Client: The target is a bacterial thiamine diphosphokinase, and I have a 69-residue minibinder for it. Where does the binder sit?

Target: MEKDQFVQKLKNYPVITFIGPLYQKGPENFDHPHIFVDRGAVFREEFKQKAQEGYWDLSVGDGDSFPHELDLKLNPHKDFSDLSFALSLLPSGLKELHLRGFLGGRRDHELINLGEVHHALLNNISKAVVSFDDKILAKREILEVNINGTFSLVVFQETEIKMEGDLKYPLPNFTSLKPFSSHGLSNIGNGLVKINSPGPYFIFLP

Starting binder: MEEILERMGLSPREARDVAESVERALAEPETIRVYGRAVFIVSDDGRSARYFRFTEEQAREFIAALEAL

Folding the sequences together gives this model.
Amino acid sequence: MEKDQFVQKLKNYPVITFIGPLYQKGPENFDHPHIFVDRGAVFREEFKQKAQEGYWDLSVGDGDSFPHELDLKLNPHKDFSDLSFALSLLPSGLKELHLRGFLGGRRDHELINLGEVHHALLNNISKAVVSFDDKILAKREILEVNINGTFSLVVFQETEIKMEGDLKYPLPNFTSLKPFSSHGLSNIGNGLVKINSPGPYFIFLP
Amino acid sequence: MEEILERMGLSPREARDVAESVERALAEPETIRVYGRAVFIVSDDGRSARYFRFTEEQAREFIAALEAL
């Protein structure tokens, strides 16, 4: 099945989950499309056993590192990541993206995984809310989050941030936040926090 | 809904916030989805989302409460 056929197949799904190499079993759903990325494909058969109505899956990777069936085999010498390619398959109308198994491990890979989602939010999934293992949320525009404890907001590209609600250090007016700035670190939420920005932002939950 | 949420173990303030979010979603073009133990309420135009994270038991009870609506 060619890339364009998968893009068309995903076109009308509002929710998609990616399963990556560092996946750990936890509370999750089995009633929507799943994309197994890189060594995440080792978990594919386990998910098929739990599949419910609405589930289907595909796997994406170069195949050099594991002996598993791939639906989209990539050139192992390509200069883009398997995650970046999988993100490019996603429809512009996507509402929720769940990334399981892309945090932890090597620090450089984790940082780049966040950056790939930043780029996707600028391009083809601009309407989505993205969750990394229920630990980091990413979005553009408006996100309201119930937070009880320490949280941080990080941007990868300078953008204006408005942040208000039940938190210790609000930004009541749109304020420019520089990329990778410490000014977004170590806030304290004690209820509902509302964030608004034209650009992508990342909320690190307690 | 608010009473149910308090019985689930949410503080009165948290219960009110969740109940108000659900009421808004029922009156506006928004969709409520539960993924594992997280609740996402997403507008049809994708401009806004709301997120609540529960315990597994709270998520089960929340799903049951939604189905009763």

Consultant: It lies across a sheet and its flanking loops. Binder strand 3 pairs with the target strand running from I142 to N146, while helix 2 reaches toward target D166. All structures here are computed, as is every verdict on whether binding rises, falls or holds.

Client: What do R13I and F52L do to the binder?

Consultant: The modelled interface deteriorates. Isoleucine gives up R13's salt bridge to target D166 and its hydrogen bond to the N190 backbone, while L52 still rests against target N146. The lost polar contacts are a plausible cause, though the replacements come together.

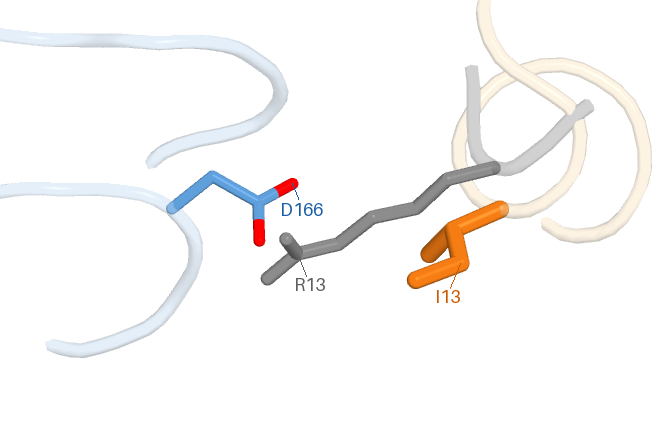
R13I near target D166, with the old binder overlaid on the new pose; close-ups show old side chains gray, new ones orange and target residues blue. Here and below, any dashes link polar atoms that lie close in one sampled model; the text counts only contacts that most of the models share.

Client: And A19E with E56P?

Consultant: That variant is a poorer predicted binder. Position 19 stays off the target, and proline only grazes target P27, which E56 leans on. Proline might also disturb helix 3.

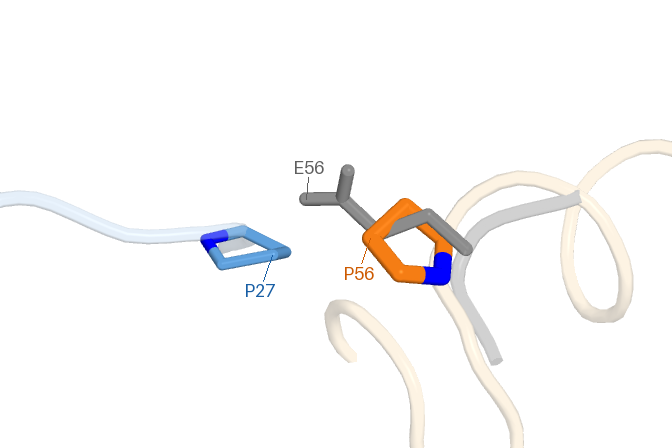
E56P beside target P27.

Client: How about A38M and S43V?

Consultant: It is far less likely to bind, by the model, and cannot be placed reliably. In the parent, A38 just brushes target D134, and S43 target K95. Larger side chains may not fit on strand 2, but such faint contacts explain little.

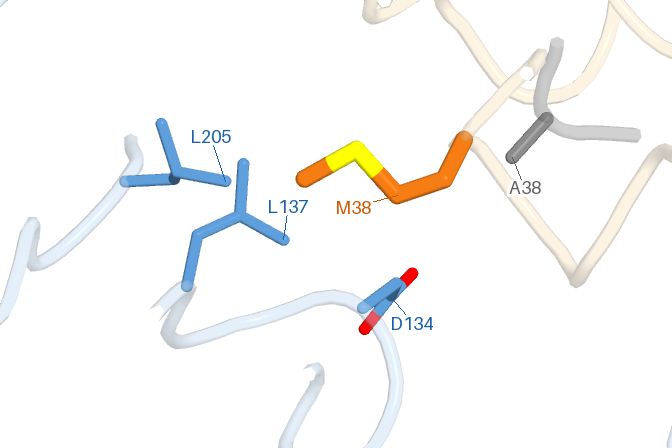
A38M with target D134, L137 and L205.

Client: What happens with S21G and R53N?

Consultant: Predicted binding is much worse. R53 lies against target L205 and hydrogen-bonds to the backbone of D134 and P206; the shorter asparagine does neither. Position 21 has no lasting contact either way, though glycine could loosen helix 2.

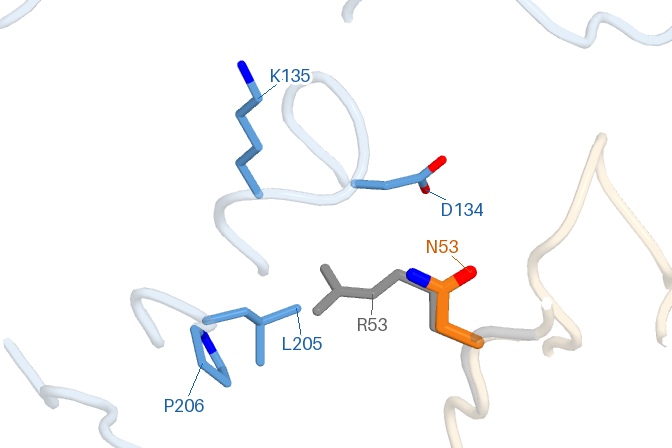
R53N with target D134, K135, L205 and P206.

Client: What about D17R and V18L?

Consultant: The modelled interface improves, and this becomes the parent. On helix 2, D17 puts a negative charge near target D166, whereas arginine forms a salt bridge there and also touches L192. Leucine reaches target N146 and L192, which valine does not. Charge matching and added hydrophobic contact could both help. Binder S21 also gains a hydrogen bond to target E144, and R33 switches its salt bridge from target E96 to D31.

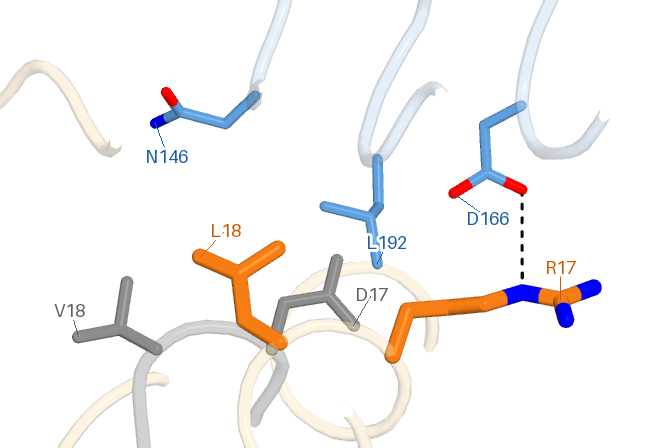
D17R and V18L with target N146, D166 and L192.

Client: What comes of R33D with S43Q?

Consultant: The model finds binding far less likely and offers no trustworthy pose. R33, on strand 1, covers target V15 and E96 and pairs with D31, so aspartate would probably be repelled. Glutamine also adds bulk at 43, near target K95.

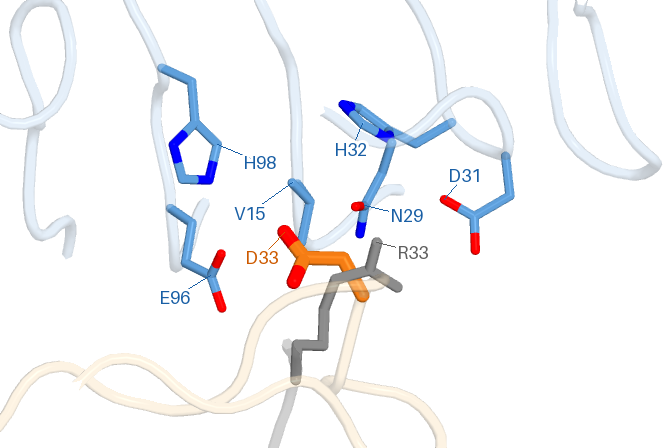
R33D overlaid on the parent's pose, with target V15, N29, D31, H32, E96 and H98.

Client: And V34L with D45S?

Consultant: This is a better predicted binder and takes over as parent. Position 34 keeps its backbone hydrogen bond to target N29, and loop position 45 still only skims K127. Binder T31 now nestles against target K95, but the contacts at the replaced positions do not explain the gain.

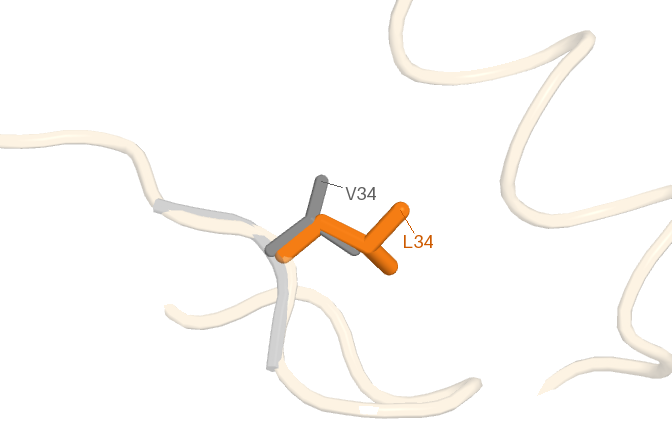
V34L, with no target residue near enough to draw.

Client: How do F52I and E56S fare?

Consultant: The modelled interface deteriorates sharply. Isoleucine hardly reaches target N146, where the phenylalanine ring sits, and serine loses a faint touch on P27. Binder R17 and L18 also leave target L192, so the ring may help position helix 2.

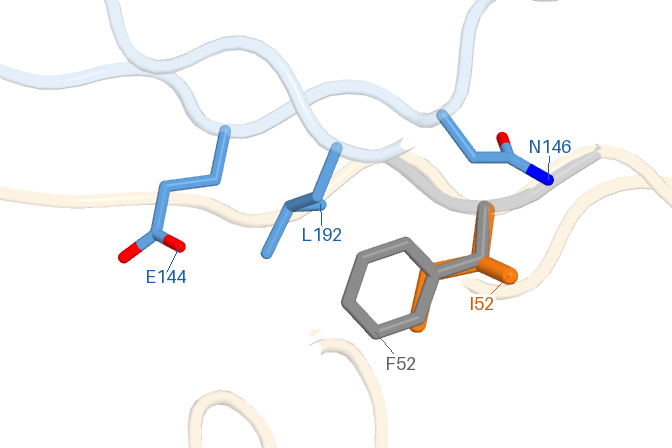
F52I with target E144, N146 and L192.

Client: What about R17L and A49N?

Consultant: Binding becomes much less likely, by the model, with no dependable placement. Leucine cannot form R17's salt bridge to target D166. A49 tucks against target V129 and K139 while its backbone pairs with I142 and E144, so asparagine may crowd the strand pairing.

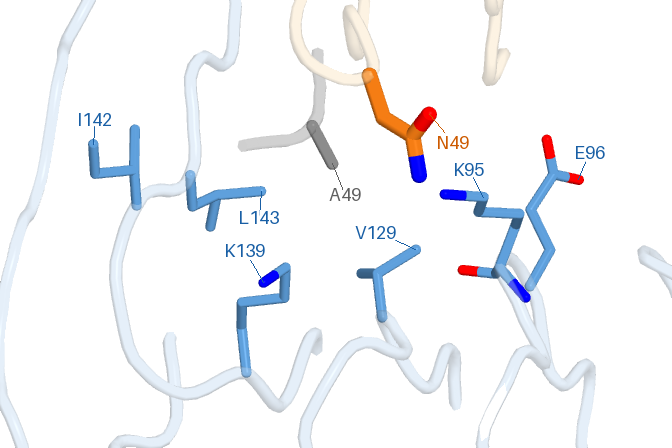
A49N with target K95, E96, V129, K139, I142 and L143.

Client: And S21T with R24H?

Consultant: The variant is predicted to bind far worse. Both helix 2 positions let go of target E144, losing serine's hydrogen bond and arginine's salt bridge. Binder R17 also parts from target D166. Histidine, shorter and mostly neutral, is probably a weak stand-in for arginine here.

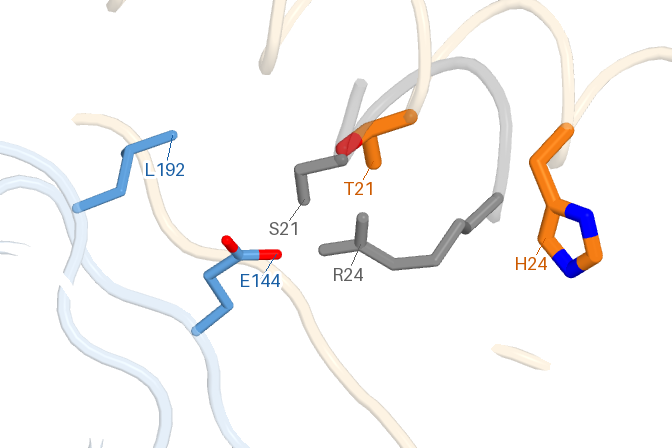
S21T and R24H with target E144 and L192.

Client: What do R24V and T31V give?

Consultant: A much poorer predicted binder. The salt bridge from 24 to target E144 disappears again. Valine at 31 resembles threonine in shape but lacks the hydroxyl, and both the hydrogen bond and the close contact with target K95 vanish. Either loss could matter.

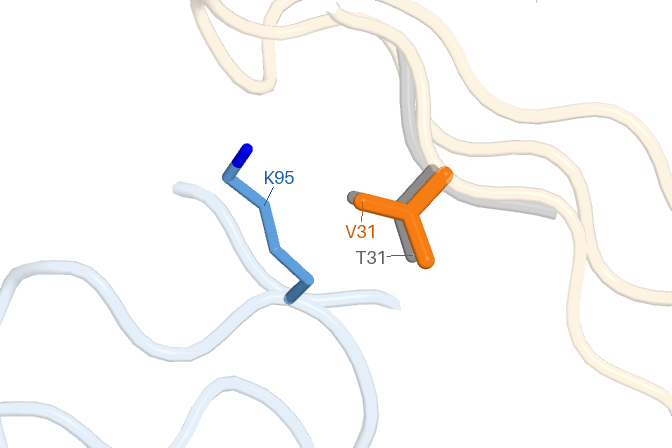
T31V beside target K95.

Client: How about T31Q with F40K?

Consultant: It is far less likely to bind, by the model, which settles on no credible pose. F40, on strand 2, covers target E96, H98, V129 and S131. Lysine would trade that broad ring for a flexible, charged chain, and glutamine may be too long to meet target K95 as T31 does.

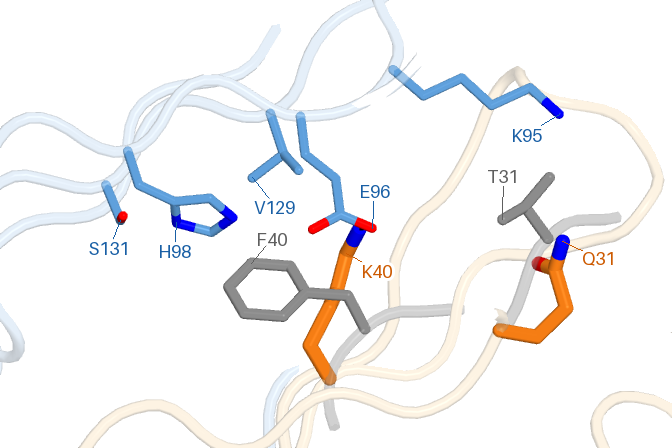
F40K and T31Q with target K95, E96, H98, V129 and S131.

Client: And I4L with R47D?

Consultant: Predicted binding is far worse, and the placement is unreliable. I4, on helix 1, makes no regular target contact. R47 bonds to target I142 through its backbone, which aspartate could also do, but a negative charge near target E141 may be unwelcome.

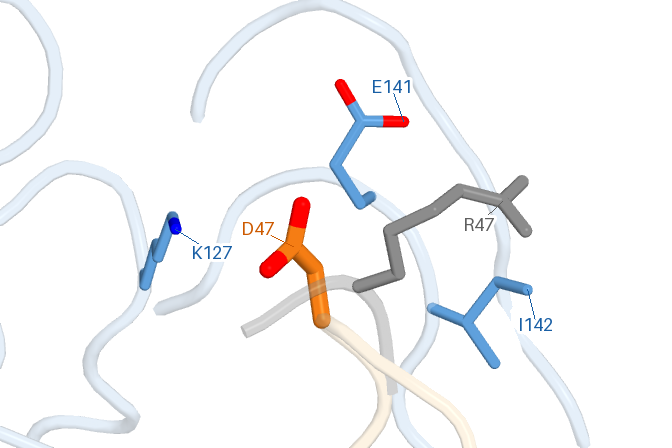
R47D with target K127, E141 and I142.

Client: What about R17K and R33H?

Consultant: Predicted binding is about unchanged, so the parent stays. Lysine keeps the salt bridge to target D166 but leaves L192. Histidine still covers target V15 and E96, exchanging the D31 salt bridge for hydrogen bonds to N29 and E96. Those may compensate.

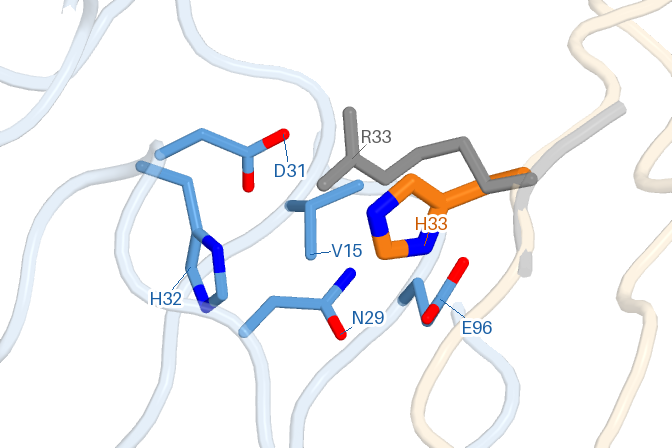
R33H with target V15, N29, D31, H32 and E96.

Client: And R17K with E56A?

Consultant: Here the modelled interface deteriorates greatly. Lysine touches target L192 but misses D166, binder L18 slips off target N146 and L192, and alanine loses the light contact with P27. Since R17K is tolerated in the previous round, suspicion falls on E56A or the combination. Every variant altering E56 does worse, though always with a second replacement, and its slim contact does not say why.

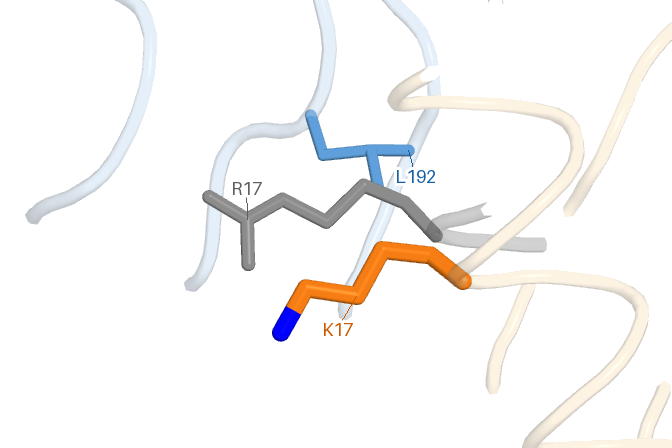
R17K near target L192, with the old binder overlaid on the new pose.

Client: Which design comes out best?

Consultant: The parent carrying D17R, V18L, V34L and D45S. It is predicted to bind far better than the start, with a confidently modelled interface.

Final binder: MEEILERMGLSPREARRLAESVERALAEPETIRLYGRAVFIVSDSGRSARYFRFTEEQAREFIAALEAL

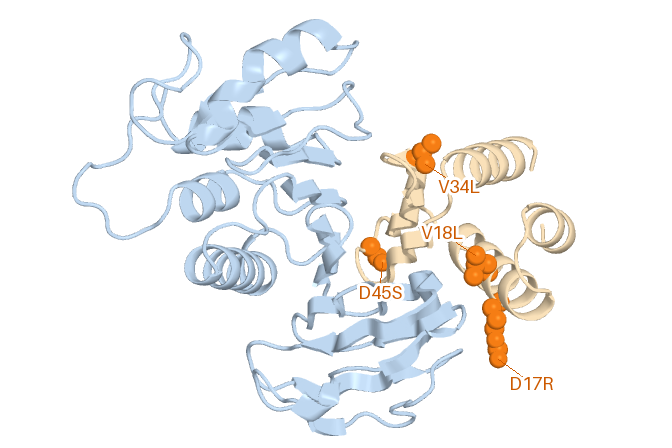
The final complex, with the target pale blue, the binder pale orange and side chains that differ from the start as orange spheres.

Client: So what does this target want?

Consultant: The predictions favor a binder strand paired along target I142 to N146, with small A49, aromatic Y51 and F52, and R53 reaching target D134. On helix 2, they favor positive charges at 13 and 17 facing target D166, leucine at 18 against L192, and S21 and R24 meeting E144. Across the sheet, they favor a ring at binder 40, threonine at 31 for target K95, and arginine or perhaps histidine at 33.

They disfavor acids at binder 17, 33 and 47, near the target's own acidic residues, along with extra bulk at 38, 43 and 49, and replacing E56. Because the replacements come in pairs, each single-position preference remains an inference.